The target is a YceI family protein from Bacteroidota.

Target sequence: MKIRIIALIVMSMAIQSLMAQKYVTKTGRIRFYSDTPMEKIEGVNQQVNSAFDLATGQMVFKVLMKSFGFEKALMQEHFNENYAESDKFPNAIFKGTVAGLQSIDFLKDGKHNVEVGGDLTIHGVTQKVKTTATLESRGGKIIGHAVFNVNPKDYGINIPTAVVKQIAETIEVTVDATYDKMN

Starting minibinder sequence: SAEINLLFQQIFFMLAIDESRPRTGEEEKELRALLKRLAKFSKEEKEEIIRRLKNFFPGKEQEIMARARAQ

Predicted starting complex, target first:
């Protein structure tokens, strides 16, 4: 009798622990940045959705391209119409895995370097990517940060010759996400 | 609105994970519980959540609504 009650308690605690390993955000931030001698070009999206499963290391980002903001409205129009083709390809999508999580105790506050790798789809084109990121456990949240480069040509984004002199060949992408427990 | 945002995020997780691997039996149980909660929302509230899900999972919104009605 006592053994059966203890087993139910242990199983209930294990189930709660598994559910506590699921994290989400809808306010992820992605900044892309192109720095040329002529002009600095910056797009910021602060409505990025992401799911992060600590138990499996799986991580998914879903990014509405039309949610990128620009200082100049004309630049935003060109981005959506001429480069991203946001009506045809409304989302950028990352599906990947975070390596090395089993050596990290997310119940303790701390900052950790991890490797994130997977498939990044932009403009309907998928490329394998891998980058180092930081994950900080703080007050029951997970704060992710990564910086990596993207070449628009790798995603079938054609940049006219006249514009190429004003836009770097690679775009710096910064990702910031504060994840909360799903429950 | 905060309740709508939370439910959206929870359903988002379950749909997003399924694109990478099949949900476990426990995850499927959790999704059924989320859809039961969705079914109790007003028509306007349900339509807001479905509209937001359509942005990220085009074509799945009708399945989600049908499953919620079946609860």
């Amino acid at each position: 009798m006592k053994i059966r009650i203890i087993a139910l308690i242990v199983m209930s605690m294990a189930i709660q622990s598994l559910m506590a390993q699921k994290y989400v955000t809808k306010t992820g931030r992605i900044r892309f940045y192109s720095d040329t001698p002529m002009e600095k070009i910056e797009g910021v999206n602060q409505q990025v959705n992401s799911a992060f499963d600590l138990a499996t290391g799986q991580m998914v980002f879903k990014v509405l391209m039309k949610s990128f903001g620009f200082e100049k409205a004309l630049m935003q129009e060109h981005f959506n119409e001429n480069y991203a083709e946001s009506d045809k390809f409304p989302n950028a999508i990352f599906k990947g895995t975070v390596a090395g999580l089993q050596s990290i105790d997310f119940l303790k506050d701390g900052k950790h370097n991890v490797e994130v790798g997977g498939d990044l789809t932009i403009h309907g084109v998928t490329q394998k990517v891998k980058t180092t990121a930081t994950l900080e456990s703080r007050g029951g949240k997970i704060i992710g940060h990564a910086v990596f480069n993207v070449n628009p040509k790798d995603y079938g984004i054609n940049i006219p010759t006249a514009v190429v002199k004003q836009i770097a060949e690679t775009i710096e992408v910064t990702v910031d996400a504060t994840y909360d427990k799903m429950n | 609105s905060a309740e709508i945002n939370l439910l959206f995020q929870q359903i988002f997780f379950m749909l997003a994970i399924d694109e990478s691997r099949p949900r476990t039996g426990e995850e499927e149980k959790e999704l059924r519980a989320l859809l039961k909660r969705l079914a109790k929302f007003s028509k306007e509230e349900k339509e807001e959540i479905i509209r937001r899900l359509k942005n990220f999972f085009p074509g799945k919104e009708q399945e989600i609504m049908a499953r919620a009605r079946a609860q």

All structures and outcomes here are computed predictions, untested by experiment.

The first round makes Phe12→Trp in the starting design, our initial template, and the new sequence is predicted to bind far more loosely. On the binder's first helix, Phe12 lies against target Asn49, Ser50, Ala51 and Lys62. Tryptophan keeps those partners, but binder Asn5 and Gln9 lose target Lys26, and binder Phe8 loses target Asn49. The larger ring may lever the start of the helix away.

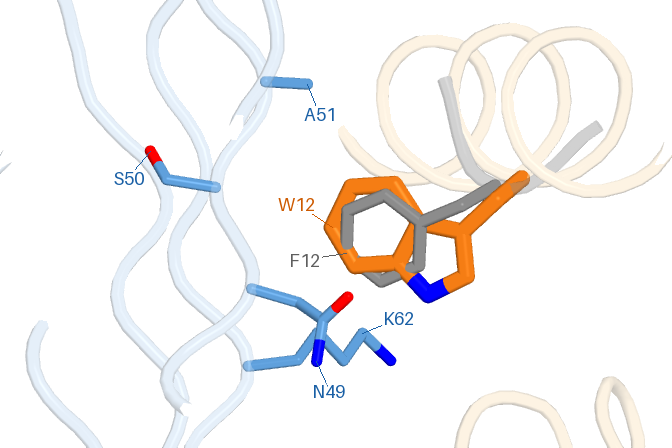
Phe12→Trp, with the old side chain gray, the new one orange, and target Asn49, Ser50, Ala51 and Lys62 blue. Each close-up shows one of several predicted models, with close polar atoms joined by dashes; the text counts only contacts that most of the models share.

Phe12→Tyr is worth a look, because it greatly impairs predicted binding. Tyrosine hydrogen-bonds to the backbone of target Asn49 but gives up target Ala51 and Lys62, and binder Asn5 and Phe8 again lose their contacts. Both replacements suggest that this site has little room for anything beyond phenylalanine.

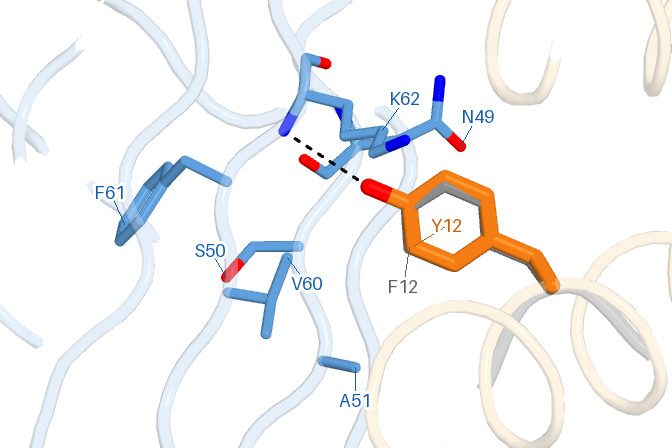
Phe12→Tyr beside target Asn49, Ser50, Ala51 and Lys62.

Once Phe13→Tyr is made, the binder is expected to grip about as tightly as the template. The ring still meets target Lys22, Tyr23, Ala51, Asp53 and Met182, though no longer Val24, and contacts elsewhere come and go. This position seems to tolerate a hydroxyl without profiting from it, so Phe13 stays.

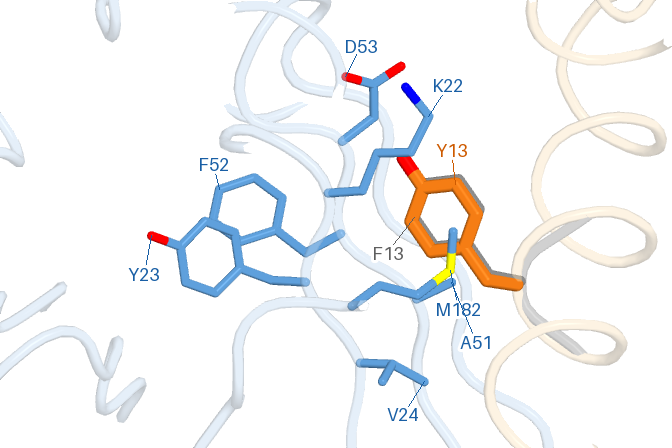
Phe13→Tyr among target Lys22, Tyr23, Val24, Ala51, Asp53 and Met182.

With Ser20→Pro, the predicted interface is far worse than the template's. Serine, at the end of the first helix, only grazes target Gln58, Val60 and Lys95, and proline grazes just Gln58. So little direct contact is at stake that the backbone is a likelier cause: proline lacks an amide hydrogen and may distort the helix end.

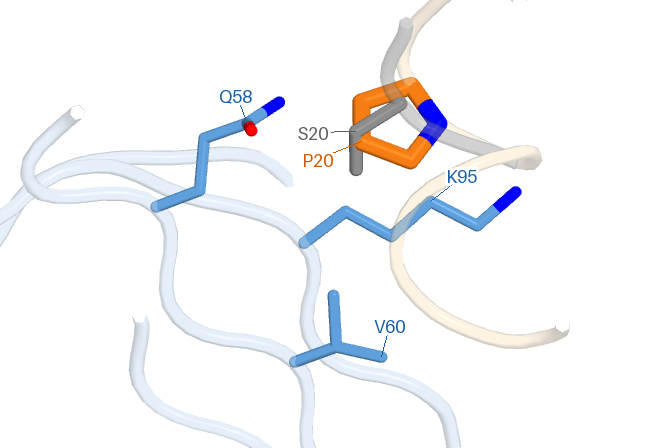
Ser20→Pro near target Gln58, Val60 and Lys95.

The sequence containing Phe8→His, Glu30→Leu, Asn55→Ser and Phe56→Trp is predicted to bind much more loosely. His8 loses phenylalanine's contact with target Asn49. On the third helix, Ser55 keeps the backbone hydrogen bond to target Asn91 but leaves target Leu64. Meanwhile Leu30 adds target Ile15 and Leu18, and Trp56 adds target Val63. The new hydrophobic contacts do not rescue the combination, and no single edit can be blamed.

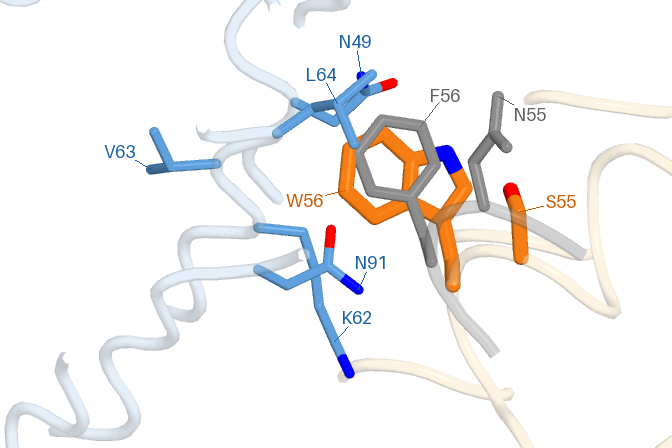
Phe56→Trp and Asn55→Ser with target Asn49, Lys62, Val63, Leu64 and Asn91.

Phe57→Tyr deserves attention, because it sharply weakens modelled binding. Either ring, in the loop after the third helix, rests against target Lys62. The only other change is that binder Arg21 no longer sits close to the like-charged target Lys22. The contacts do not explain this result.

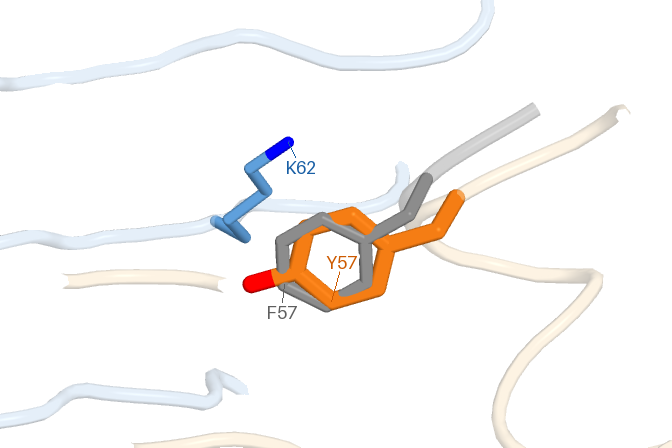
Phe57→Tyr next to target Lys62.

Once Phe13→Leu, Arg21→Asn, Glu30→Lys and Phe56→Tyr are made, the expected grip is far looser than the template's. The variant cannot be placed reliably, so its contacts are unknown. In the template, Phe13 and Phe56 both cover broad patches, while Arg21 forms a salt bridge with target Asp53 and a hydrogen bond with target Gln58. Disturbing any of these could be costly. The starting design remains the template.

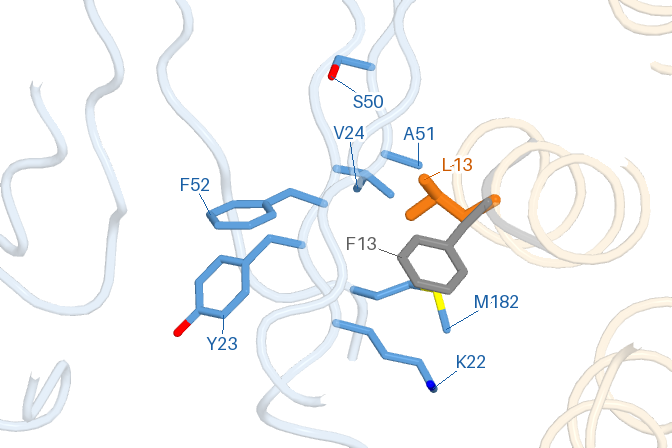
Phe13→Leu, with the variant laid onto the template's pose, near target Lys22, Tyr23, Val24, Ala51 and Met182.

For Phe8→Tyr, the predicted interface is better than the template's. Phenylalanine, early in the first helix, touches only target Asn49. Tyrosine keeps that contact, adds a hydrogen bond to the same residue and reaches target Lys26. Elsewhere, binder Met14 gains target Lys22 and binder Glu30 leaves target Met19. A long ring with a polar tip plausibly suits this polar patch. This design becomes the template.

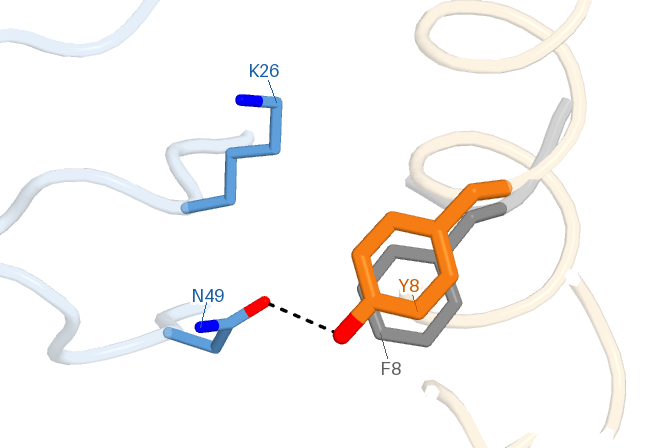
Phe8→Tyr with target Lys26 and Asn49.

The sequence carrying Leu6→Phe, Glu19→Met, Glu27→Tyr and Phe56→Val is predicted to bind far more loosely, and has no trustworthy placement. The edits remove the charges that pair Glu19 with target Lys62 and Lys95, and Glu27 with target Lys22. They also remove the Phe56 ring, which lies along target Asn49, Lys62, Val63 and Leu64. Either kind of loss may matter, but this round cannot separate them.

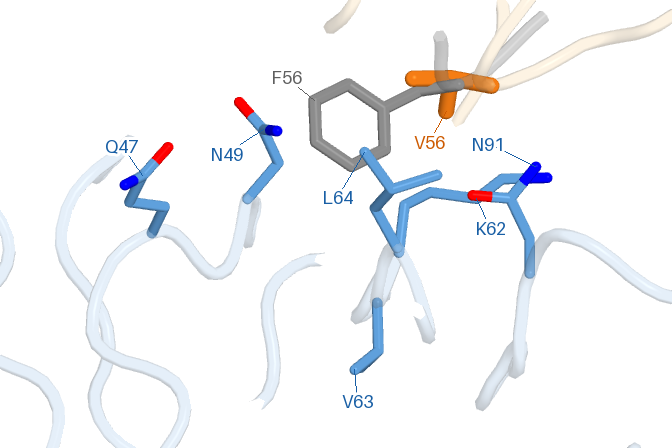
Phe56→Val with target Asn49, Lys62, Val63, Leu64 and Asn91.

Glu27→Leu merits a look, because it severely impairs predicted binding. From the second helix, glutamate forms a salt bridge with target Lys22, despite lying near the like-charged target Asp53. Leucine finds no lasting partner. Binder Gln10 also loses its hydrogen bonds to target Met182 and Asn183, and binder Gln9 leaves target Lys26. The salt bridge may therefore help to position the whole binder.

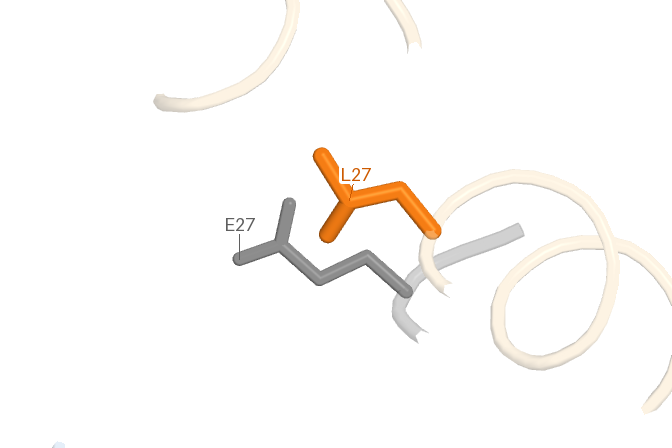
Glu27→Leu, with the old binder laid onto the new pose and no target residue close enough to draw.

Once Asn5→Thr, Glu19→Ala, Arg21→Lys and Glu27→Gln are made, the binder is expected to hold much more loosely than the template. Ala19 and Gln27 lose the salt bridges to the target's lysines. Lys21, though still positive, fails to pair with target Asp53 and merely brushes target Gln58, while Thr5 scarcely reaches target Lys26. Binder Gln10 loses its hydrogen bonds again. Lost charge pairing is a reasonable explanation, though each edit's share is unknown.

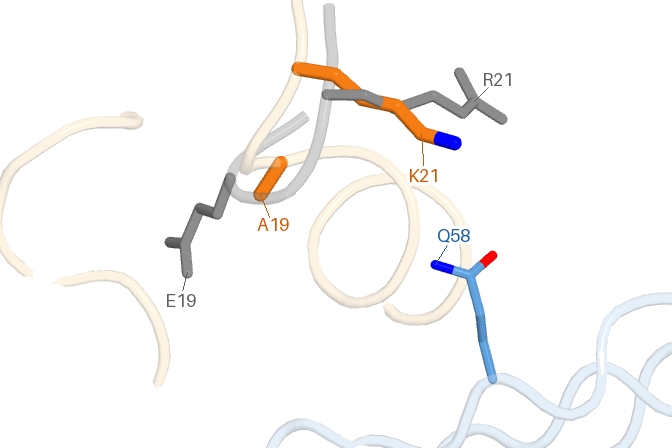
Arg21→Lys and Glu19→Ala near target Gln58, with the old binder laid onto the new pose.

With Met14→Arg, Ile17→Val, Glu26→Lys and Phe57→Tyr, the computed interface is far poorer than the template's. Met14 rests against target Lys22 and Met182, whereas arginine gives up that packing and brings a positive charge near the lysine. Val17 and Lys26 make only glancing contacts, and Tyr57 stays on target Lys62. Repulsion may contribute, but Phe57→Tyr is already damaging alone in the starting design.

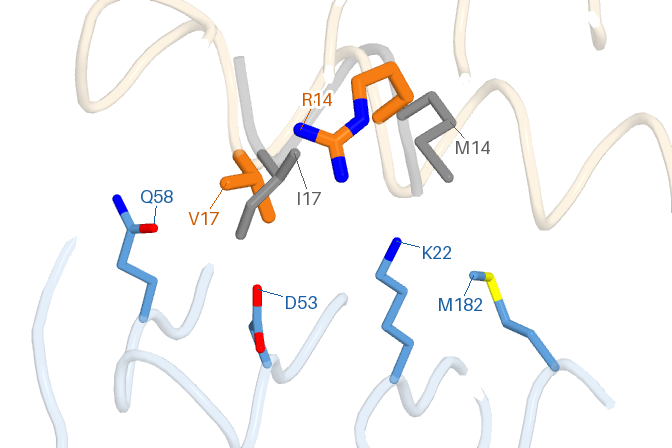
Met14→Arg and Ile17→Val with target Lys22, Asp53, Gln58 and Met182.

The sequence containing Asn5→Asp, Ser20→Ile, Arg32→Glu and Asn55→Gln is predicted to bind more tightly. Asp5 adds a salt bridge to its contact with target Lys26. Ser20, which in this template hydrogen-bonds to target Gln58, gives way to an isoleucine that nestles against target Gln58, Val60 and Lys95. Nearby, binder Ile17 settles onto target Ala51 and Gln58.

Position 32 has no lasting target contact before or after, and Gln55 keeps the backbone hydrogen bond to target Asn91 while losing target Leu64. The new charge pair and the fuller packing are plausible sources of the gain, although neither is tested alone. All four edits join Tyr8 in the new template.

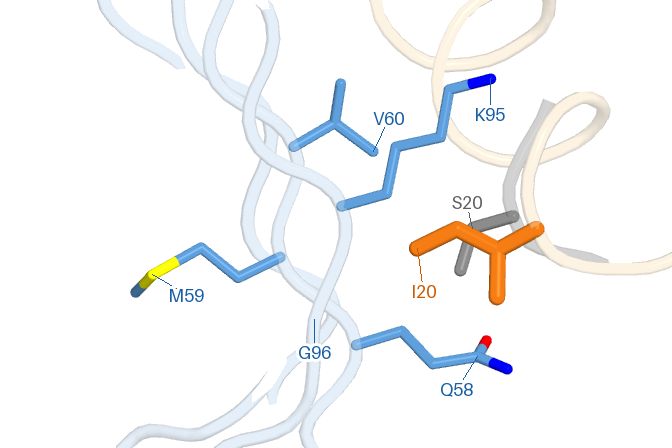
Ser20→Ile with target Gln58, Val60 and Lys95.

Ala16→Phe is worth examining, because it greatly weakens predicted binding. Alanine's methyl group sits on the first helix directly against target Val60. With phenylalanine there, no dependable bound arrangement emerges. The helix probably lies too close to the target's strand to admit a ring.

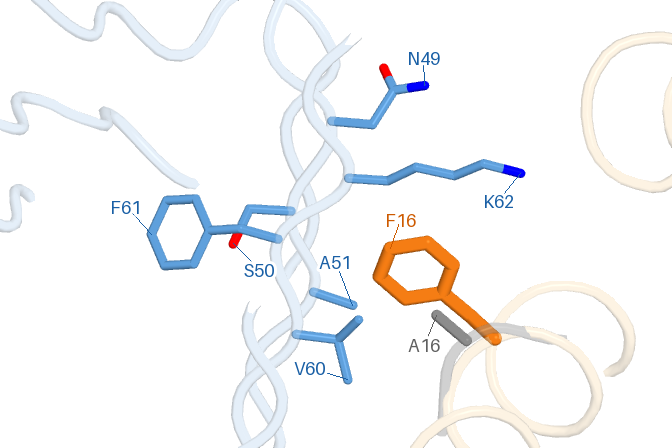
Ala16→Phe with target Ala51, Val60, Phe61 and Lys62.

Once Gln9→His, Phe13→Leu, Ile20→Tyr and Glu30→Ile are made, the modelled grip is far looser than the template's, and the binder's position is uncertain. The edits alter Gln9, which meets target Val24 and Lys26, shrink the widely engaged Phe13, and enlarge Ile20 beside target Val60. Glu30 has only faint contacts to lose. Both rounds containing Leu13 fare badly, which hints that the ring matters, but neither isolates it.

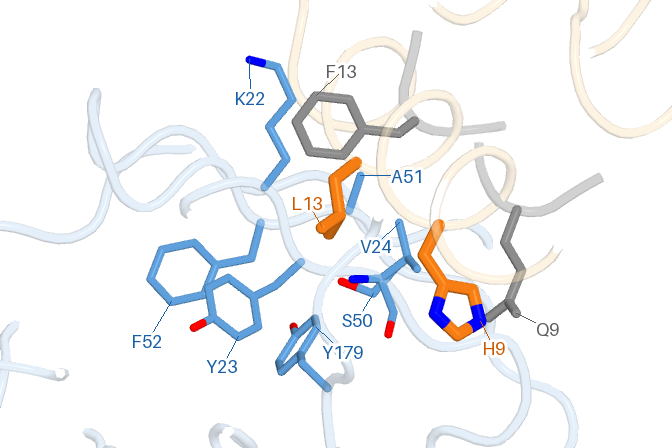
Phe13→Leu and Gln9→His, with the variant laid onto the template's pose, near target Lys22, Tyr23, Val24 and Ala51.

The best design overall carries Asn5→Asp, Phe8→Tyr, Ser20→Ile, Arg32→Glu and Asn55→Gln. It is predicted to bind better than the starting design, with a confidently modelled interface.

Final sequence: SAEIDLLYQQIFFMLAIDEIRPRTGEEEKELEALLKRLAKFSKEEKEEIIRRLKQFFPGKEQEIMARARAQ

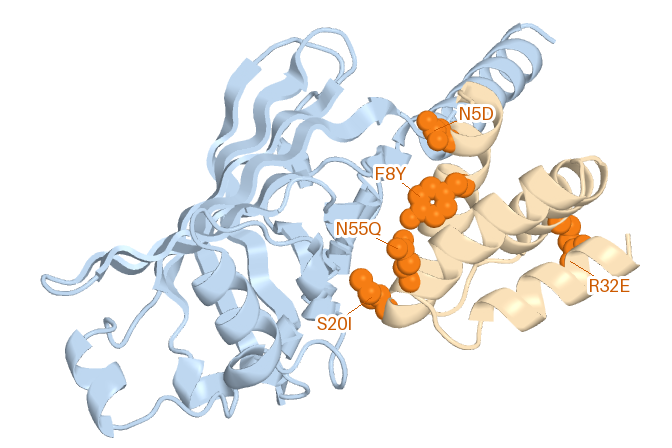
The final complex, with the target pale blue, the binder pale orange and the side chains that differ from the start as orange spheres.

The predictions favor a binder whose first helix fits closely against the target's strands, with phenylalanine at position 12, phenylalanine or tyrosine at 13, and a small residue such as alanine at 16. They favor tyrosine at 8, reaching target Lys26 and hydrogen-bonding to target Asn49. Aspartate at 5 and isoleucine at 20 also appear well suited, though their support comes from a combined change. Outside that helix, the best design keeps binder Phe56 and Phe57 against target Lys62.

Around this core, the predictions favor complementary polar groups: binder Glu27 with target Lys22, binder Glu19 with target Lys62 and Lys95, binder Arg21 with target Asp53, and binder Gln10 with target Met182 and Asn183. Of these, only Glu27 is tested alone. The changes to avoid are larger rings at binder position 12, a bulky ring at 16, proline at 20, leucine at 27 and tyrosine at 57, and, less certainly, leucine at 13, a positive charge at 14 or removal of the other salt bridges.